# Designing a Minibinder for a GIY-YIG Domain-Containing Protein

The target was a GIY-YIG domain-containing protein from Selenomonadaceae.

Target sequence: MNYAYLLACADDSLYAGWTNDLRRRLAAHNDGTGSKYTRARRPVKFVYAEAFSTKEEAQKREYEIKKMRRSERLSLVRAGERRADMAALLSHINTEDAEQRRILNDGKESHADGRRVQ

Starting binder sequence: NEKGEPIKLSPEEEEKLEKELEPIVKEIYKEHGIEYTDWELENAIAVLMFFIEAEGLSKKGAVRILREAAAQ

Modelled complex:
């Protein structure tokens, strides 16, 4: 399955992309290997996605979204929030990515007393 | 239902499962008065396939997630 998506970045900007793997793509953006734009604006999360059976469809839709003004992208995000199916998926992926990053930080960054990072 | 390891289905198995899920999604949306286009229906099926294949949920577990989300 292929997706055209929007990320909300830390500076409230909206980044458009496409992927065949939402989980892997979000992890790449948040570990700094996803793109130059999102690396400077971490953390990021999915706020919109559309599913397509072909890569070509997802890439075409990404191109269309990239040409949208911010107000149009925000309209997609708000409409997408009302779609129970995709909203549940994106919430799941966002929560999983944030939890995975928290676990990795606890493993790398030691608190003086070993407490979990929240 | 318990989350498991990712499941790889053959293209034929995916098509069969998607055909089984379609009437279930339609029934859930009708139950909650949710209007949908053909494209929105395909997206909902794709979401269920993600929970089944990538998360290893049972069909029943994936359907429950959609039913709970539709009820909000």
């Amino acid at each position: 399955m292929n997706y055209a998506y929007l990320l909300a970045c830390a500076d409230d900007s909206l980044y458009a992309g496409w992927t065949n793997d939402l989980r892997r793509r979000l992890a790449a953006h948040n570990d700094g290997t996803g793109s130059k734009y999102t690396r400077a604006r971490r953390p990021v999360k999915f706020v919109y996605a559309e599913a397509f059976s072909t890569k070509e469809e997802a890439q075409k839709r990404e191109y269309e979204i990239k040409k949208m003004r911010r107000s149009e992208r925000l309209s997609l995000v708000r409409a997408g929030e009302r779609r129970a199916d995709m909203a549940a998926l994106l919430s799941h992926i966002n929560t999983e990515d944030a939890e995975q990053r928290r676990i990795l930080n606890d493993g790398k960054e030691s608190h003086a007393d070993g407490r979990r990072v929240q | 239902n318990e989350k498991g390891e990712p499941i790889k289905l053959s293209p034929e198995e995916e098509e069969k499962l998607e055909k089984e899920l379609e009437p279930i999604v339609k029934e859930i949306y009708k139950e909650h008065g949710i209007e949908y286009t053909d494209w929105e229906l395909e997206n909902a099926i794709a979401v269920l396939m993600f929970f089944i294949e990538a998360e290893g949920l049972s069909k029943k577990g994936a359907v429950r997630i959609l039913r709970e989300a539709a009820a909000q």

Every structure and binding outcome described here came from computation rather than laboratory measurement.

## The binder's second helix and its neighbours

Design 1 applied Val47Leu+Phe51Tyr to the starting binder, the first reference. Val47 had rested against target Asp85, Met86 and Leu89, and Phe51 against target Leu89 and His92. The pair was predicted to bind far worse and was discarded. No reliable bound arrangement emerged; the larger side chains may have crowded the interface, but neither could be blamed individually.

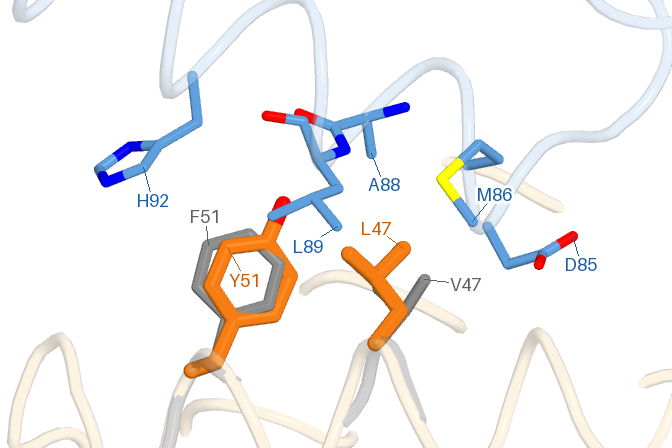
Val47Leu+Phe51Tyr laid onto the reference pose, with old side chains gray, new ones orange and target residues, including Asp85, Leu89 and His92, blue. Here and below, any dashes link polar atoms that lie close in one sampled model; the discussion ignores those that don't recur across predictions.

Design 2 introduced Trp39Leu+Asn43Phe. Trp39 had touched target Glu50, while Asn43 had hydrogen-bonded to the backbone of target Ala51. These mutations were expected to hurt, and the reference stood. The binder's placement became uncertain, perhaps because leucine offered less surface or phenylalanine could not supply the hydrogen bond.

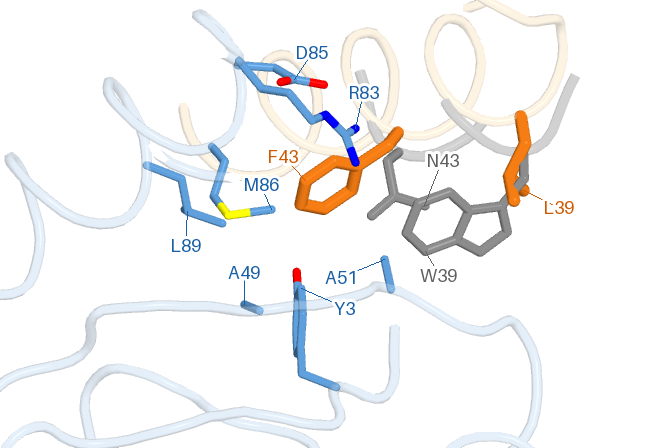
Trp39Leu+Asn43Phe, with target residues including Ala51, Arg83 and Asp85.

In design 3, Glu40Asp shortened a side chain that had formed a salt bridge with target Arg83. It was predicted to bind worse and was dropped. No dependable contacts could be assigned, although aspartate plausibly lacked the reach to place the same charge as well.

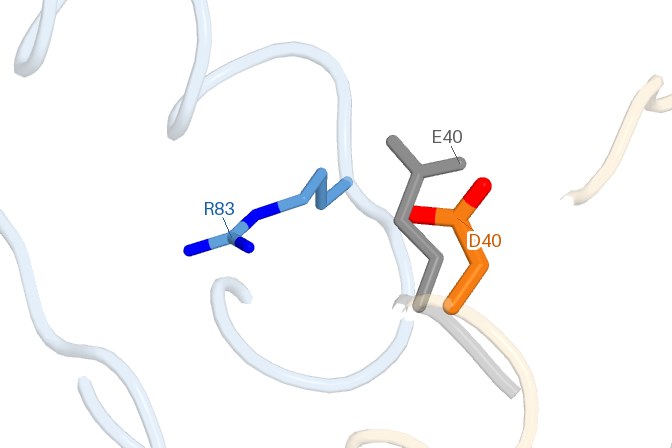
Glu40Asp, with target Arg83.

Design 4 combined Val47Asn+Ile65Leu. Val47 had contacted target Asp85, Met86 and Leu89, whereas Ile65, on the binder's third helix, had only grazed target Ala88. The combination was predicted to bind better and became the reference. Asn47 hydrogen-bonded to target Tyr3 and Asp85 while still touching Leu89, and Leu65 merely brushed target Ala88 and His92. Binder Phe50 also reached target Leu22, and binder Phe51 and Ala69 met target Ala88. Satisfying two polar target groups with one amide seemed the likelier benefit, though the mutations were never separated.

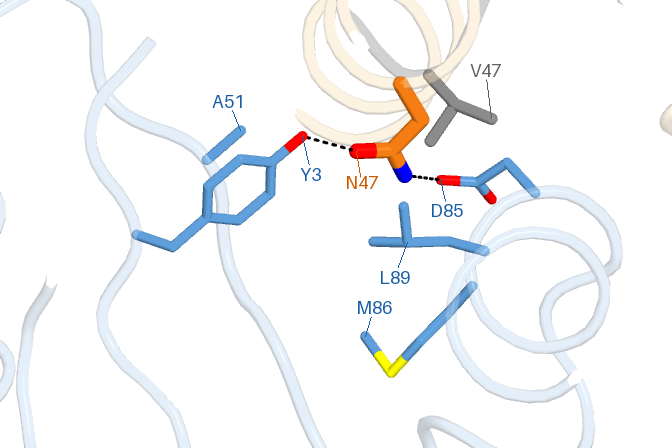
Val47Asn, with target residues including Tyr3, Asp85 and Leu89.

Design 5 carried Tyr29Trp+Leu66Glu. Tyr29, on the binder's first helix, had made marginal contact with target Asp85, and Leu66, on the third, had lain against target Ala84 and Asp85. The pair was expected to hurt greatly and was not kept. No convincing complex was modelled. Glutamate may have been repelled by target Asp85, although the bulk of tryptophan could also have contributed.

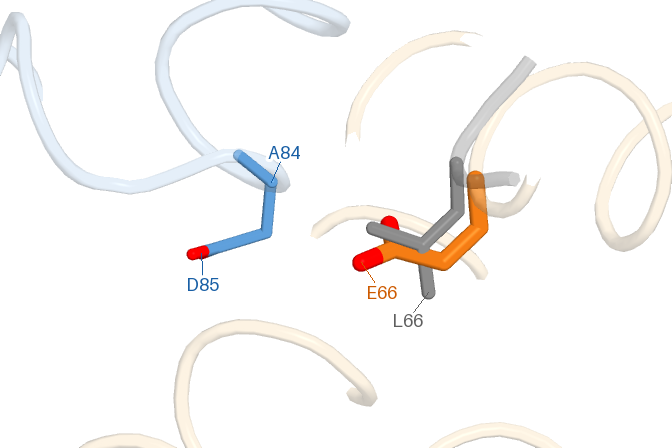
Leu66Glu laid onto the reference pose, with target Ala84 and Asp85.

## Around target Leu22, Arg23 and His92

Design 6, Phe50Glu, replaced a ring that had nestled against target Leu22, Leu89 and Ile93. It was predicted to bind far worse, leaving the reference unchanged. The binder could not be placed reliably. A carboxylate among those hydrophobic side chains would probably have lost its surrounding water without adequate compensation.

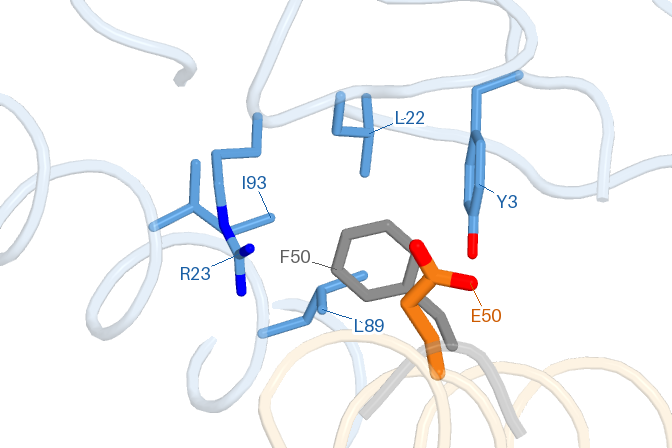
Phe50Glu, with target residues including Leu22, Leu89 and Ile93.

In design 7, Glu55Gln neutralized a residue that had formed a salt bridge with target Arg23, hydrogen-bonded to target His92 and touched target Ile93. The mutation was expected to hurt severely and was discarded. Gln55 touched Arg23 and His92 but made neither polar bond. Binder Phe50 left target Leu22 and met Arg23, which also gained a hydrogen bond to the backbone of binder Ala54. Because glutamine and glutamate are nearly equal in size, the missing charge was the likely cause.

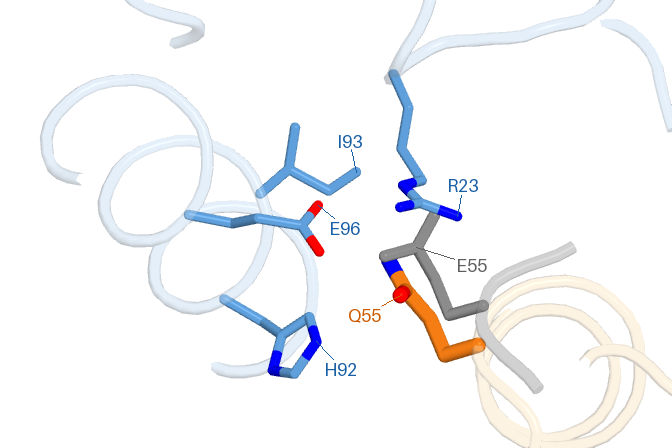
Glu55Gln, with target Arg23, His92, Ile93 and Glu96.

Design 8, Phe50Tyr, added a hydroxyl to the ring beside target Leu22, Leu89 and Ile93. This was expected to help, and the design became the reference. Tyr50 retained Leu22 and Leu89, exchanged Ile93 for target Tyr3 and hydrogen-bonded to the Leu22 backbone. Unlike glutamate, tyrosine apparently supplied a useful polar group while preserving an aromatic surface for the hydrophobic patch.

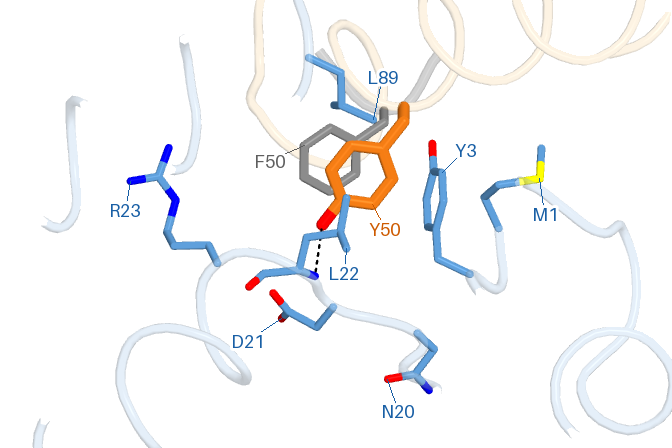
Phe50Tyr, with target residues including Tyr3, Leu22 and Leu89.

## Along the second helix, from target Glu50 to Arg23

Design 9, Trp39Phe, reduced the ring system lying against target Glu50. It was predicted to bind about as well as the reference, which therefore kept tryptophan. Phe39 still touched Glu50, suggesting that a single ring sufficed for this contact.

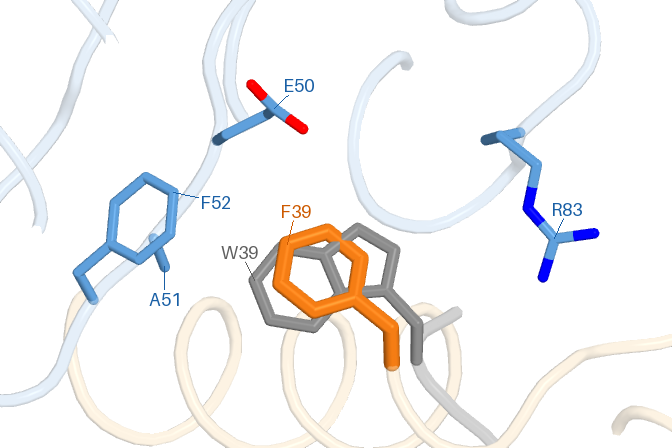
Trp39Phe, with target Glu50, Ala51, Phe52 and Arg83.

In design 10, Glu55Arg reversed the charge of the residue bonded to target Arg23 and His92, which also lay near the negative target Glu96. The variant was predicted to bind worse and was set aside. Arg55 formed a salt bridge with Glu96 and kept a hydrogen bond to His92, but put positive charge beside Arg23. Binder Trp39 gained a hydrogen bond to target Glu50, while binder Tyr50 lost target Tyr3 and Leu22 and met Ile93. The new bonds apparently failed to offset the repulsion and the disturbance at Tyr50.

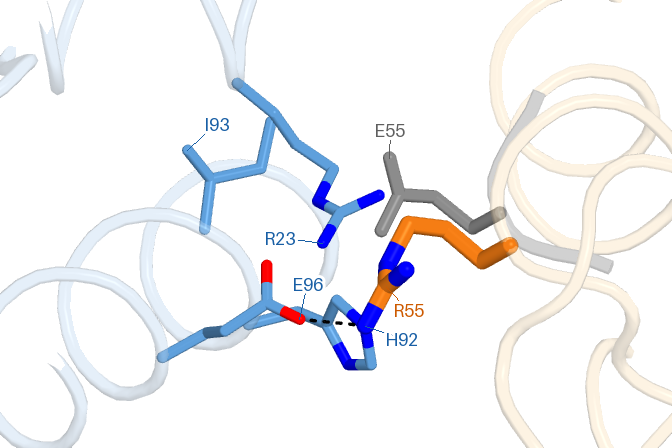
Glu55Arg, with target Arg23, His92, Ile93 and Glu96.

Design 11, Ala46Phe, enlarged a side chain that had reached only target Met1. It was predicted to bind better and was carried forward as the reference. Phe46 lay against target Met1, Ala51, Phe52 and Ser53, and binder Met49 and Tyr50 now touched Met1 too. The ring probably covered nonpolar surface beyond the reach of a methyl group.

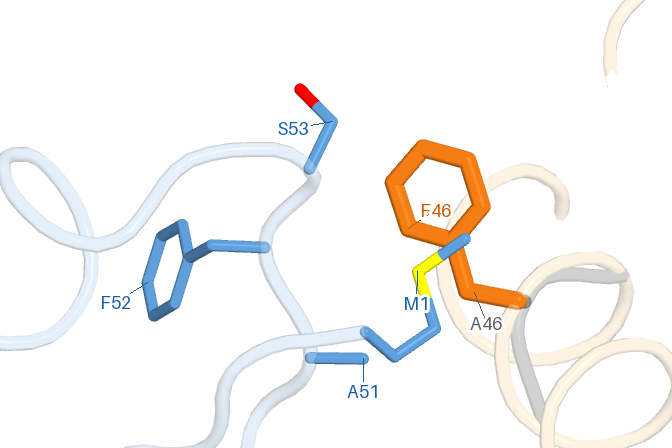
Ala46Phe, with target Met1, Ala51, Phe52 and Ser53.

Design 12 joined Asn43Tyr+Glu55Leu. Asn43 had bonded to the backbone of target Ala51, and Glu55 to target Arg23 and His92. Together they were expected to hurt greatly, and neither was retained. Tyr43 kept the backbone bond and added target Glu50 and Arg83, though binder Trp39 lost Glu50. Leu55 touched target Arg23 and Ile93 and bonded to Arg23 through its backbone, but the salt bridge and the His92 bond were gone. Their loss fitted the earlier results at binder position 55, without excluding a cost from Tyr43.

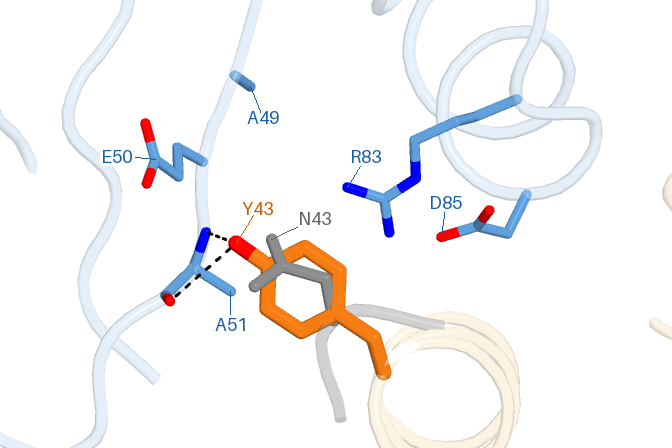
Asn43Tyr, with target residues including Glu50, Ala51 and Arg83.

## Around target Arg83, Ala84 and Asp85

Design 13, Ala70Phe, altered a third-helix residue that had scarcely reached target Ala84. It was predicted to bind worse, so alanine stayed. Phe70 made fuller contact with Ala84, but binder Tyr29 lost the hydrogen bond it made to target Asp85 in the reference. Accommodating the ring may have shifted the binder slightly.

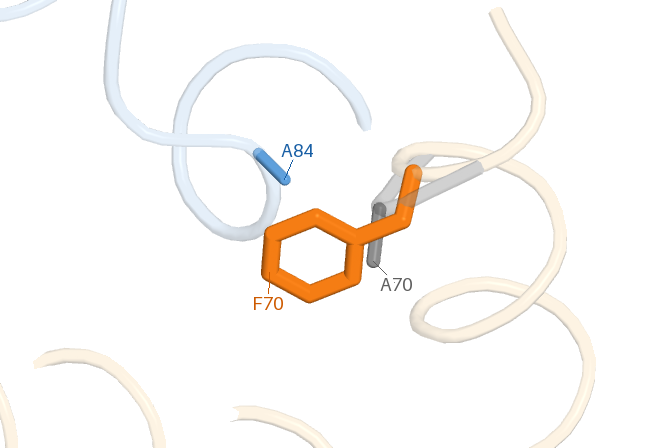
Ala70Phe, with target Ala84.

In design 14, Ala69Thr changed the neighbouring residue, which had sat against target Ala84 and Ala88. The mutation was expected to hurt and was dropped. Thr69 touched the same partners, so the contacts did not explain the result; threonine's poorer fit in helices was one possibility.

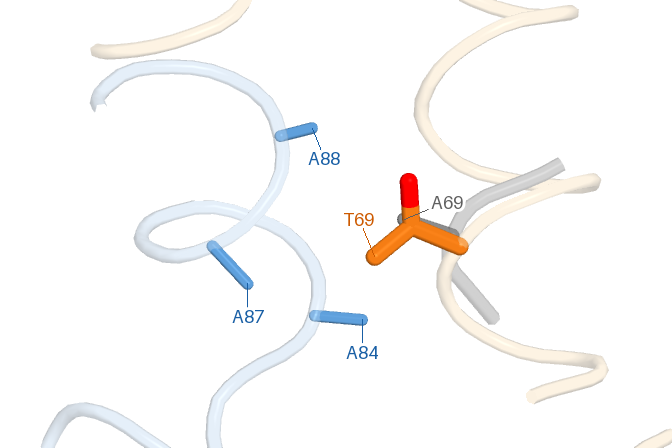
Ala69Thr, with target Ala84, Ala87 and Ala88.

Design 15, Tyr29Met, removed the first-helix side chain that had hydrogen-bonded to target Asp85. It was predicted to bind worse, and the reference remained. Met29 found no lasting partner on the target. Binder Tyr36 gained hydrogen bonds to target Asp85 and the Ala84 backbone, but binder Trp39 lost target Arg83 and binder Tyr50 lost target Met1. The rearrangement seemingly compensated only in part.

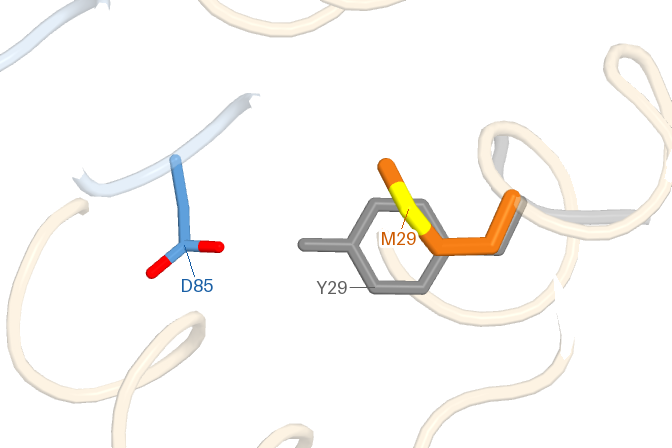
Tyr29Met, with target Asp85.

Design 16 introduced Tyr50Met+Leu66Val. Tyr50 had contacted target Met1, Tyr3, Leu22 and Leu89 and bonded to the Leu22 backbone, while Leu66 had covered target Ala84 and Asp85. This pair was predicted to bind far worse and was discarded. No trustworthy placement was found. Losing the ring and hydroxyl was a plausible cause, as was putting a shorter, branched residue in the third helix.

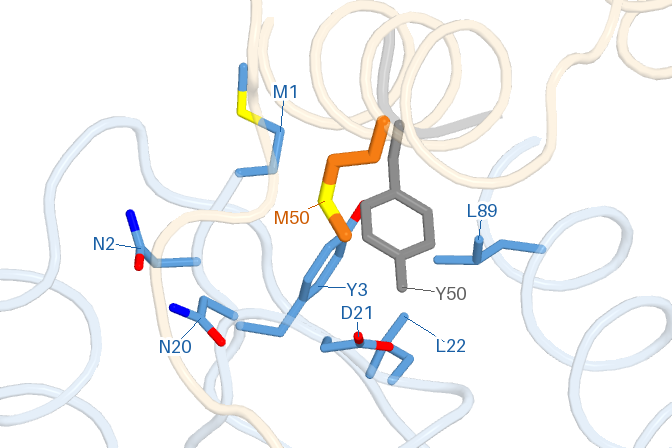
Tyr50Met laid onto the reference pose, with target residues including Met1, Tyr3, Leu22 and Leu89.

In design 17, Asn43Gln lengthened the amide side chain bonded to the backbone of target Ala51. The mutation was expected to help and entered the reference. Gln43 preserved that bond and also touched target Glu50 and Arg83. The backbone of binder Ala44 gained a hydrogen bond to target Asp85 as binder Tyr29 lost its own, and binder Phe46 left target Ser53. The extra methylene probably extended the contact surface. Tyr43 had reached the same partners, but its pairing with Glu55Leu prevented a direct comparison.

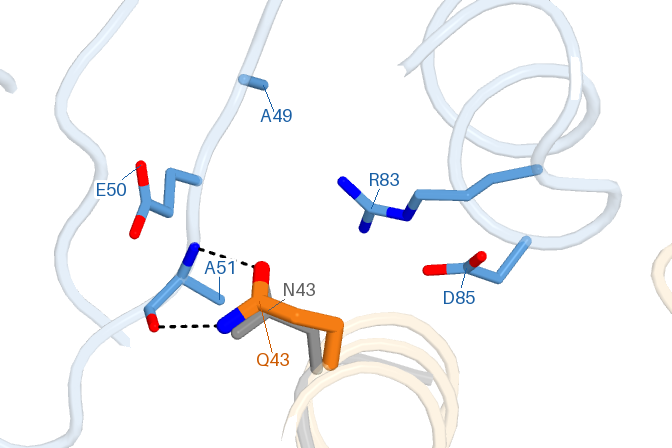
Asn43Gln, with target residues including Glu50, Ala51, Arg83 and Asp85.

## The interface as a whole

Design 17 was the best overall and was predicted to bind far better than the starting binder. It carried Asn43Gln+Ala46Phe+Val47Asn+Phe50Tyr+Ile65Leu.

Final binder sequence: NEKGEPIKLSPEEEEKLEKELEPIVKEIYKEHGIEYTDWELEQAIFNLMYFIEAEGLSKKGAVRLLREAAAQ

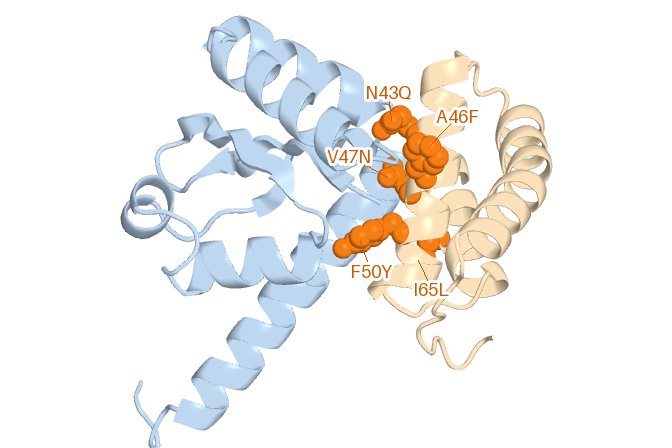
The final complex, with the target pale blue, the binder pale orange and side chains that differ from the start as orange spheres.

The predictions favored an interface carried by the binder's second helix, mixing aromatic rings with well-placed polar groups. Tyrosine at binder position 50 suited target Tyr3, Leu22 and Leu89, and phenylalanine at 46 suited target Met1, Ala51 and Phe52. Glutamine was favored at binder position 43, facing the target's Ala51 backbone, as was asparagine at 47, between target Tyr3 and Asp85, though it was tested only alongside Ile65Leu. Binder position 55 did best with glutamate opposite target Arg23, position 40 preferred glutamate to aspartate, and position 39 accepted tryptophan or phenylalanine.

On the binder's flanking helices, the predictions favored keeping Tyr29 and the small Ala69 and Ala70; support for keeping binder Phe51 and Leu66 came only from paired mutations. They argued against placing an acid at binder position 50, neutralizing or reversing the charge at 55, and adding bulk opposite target Ala84.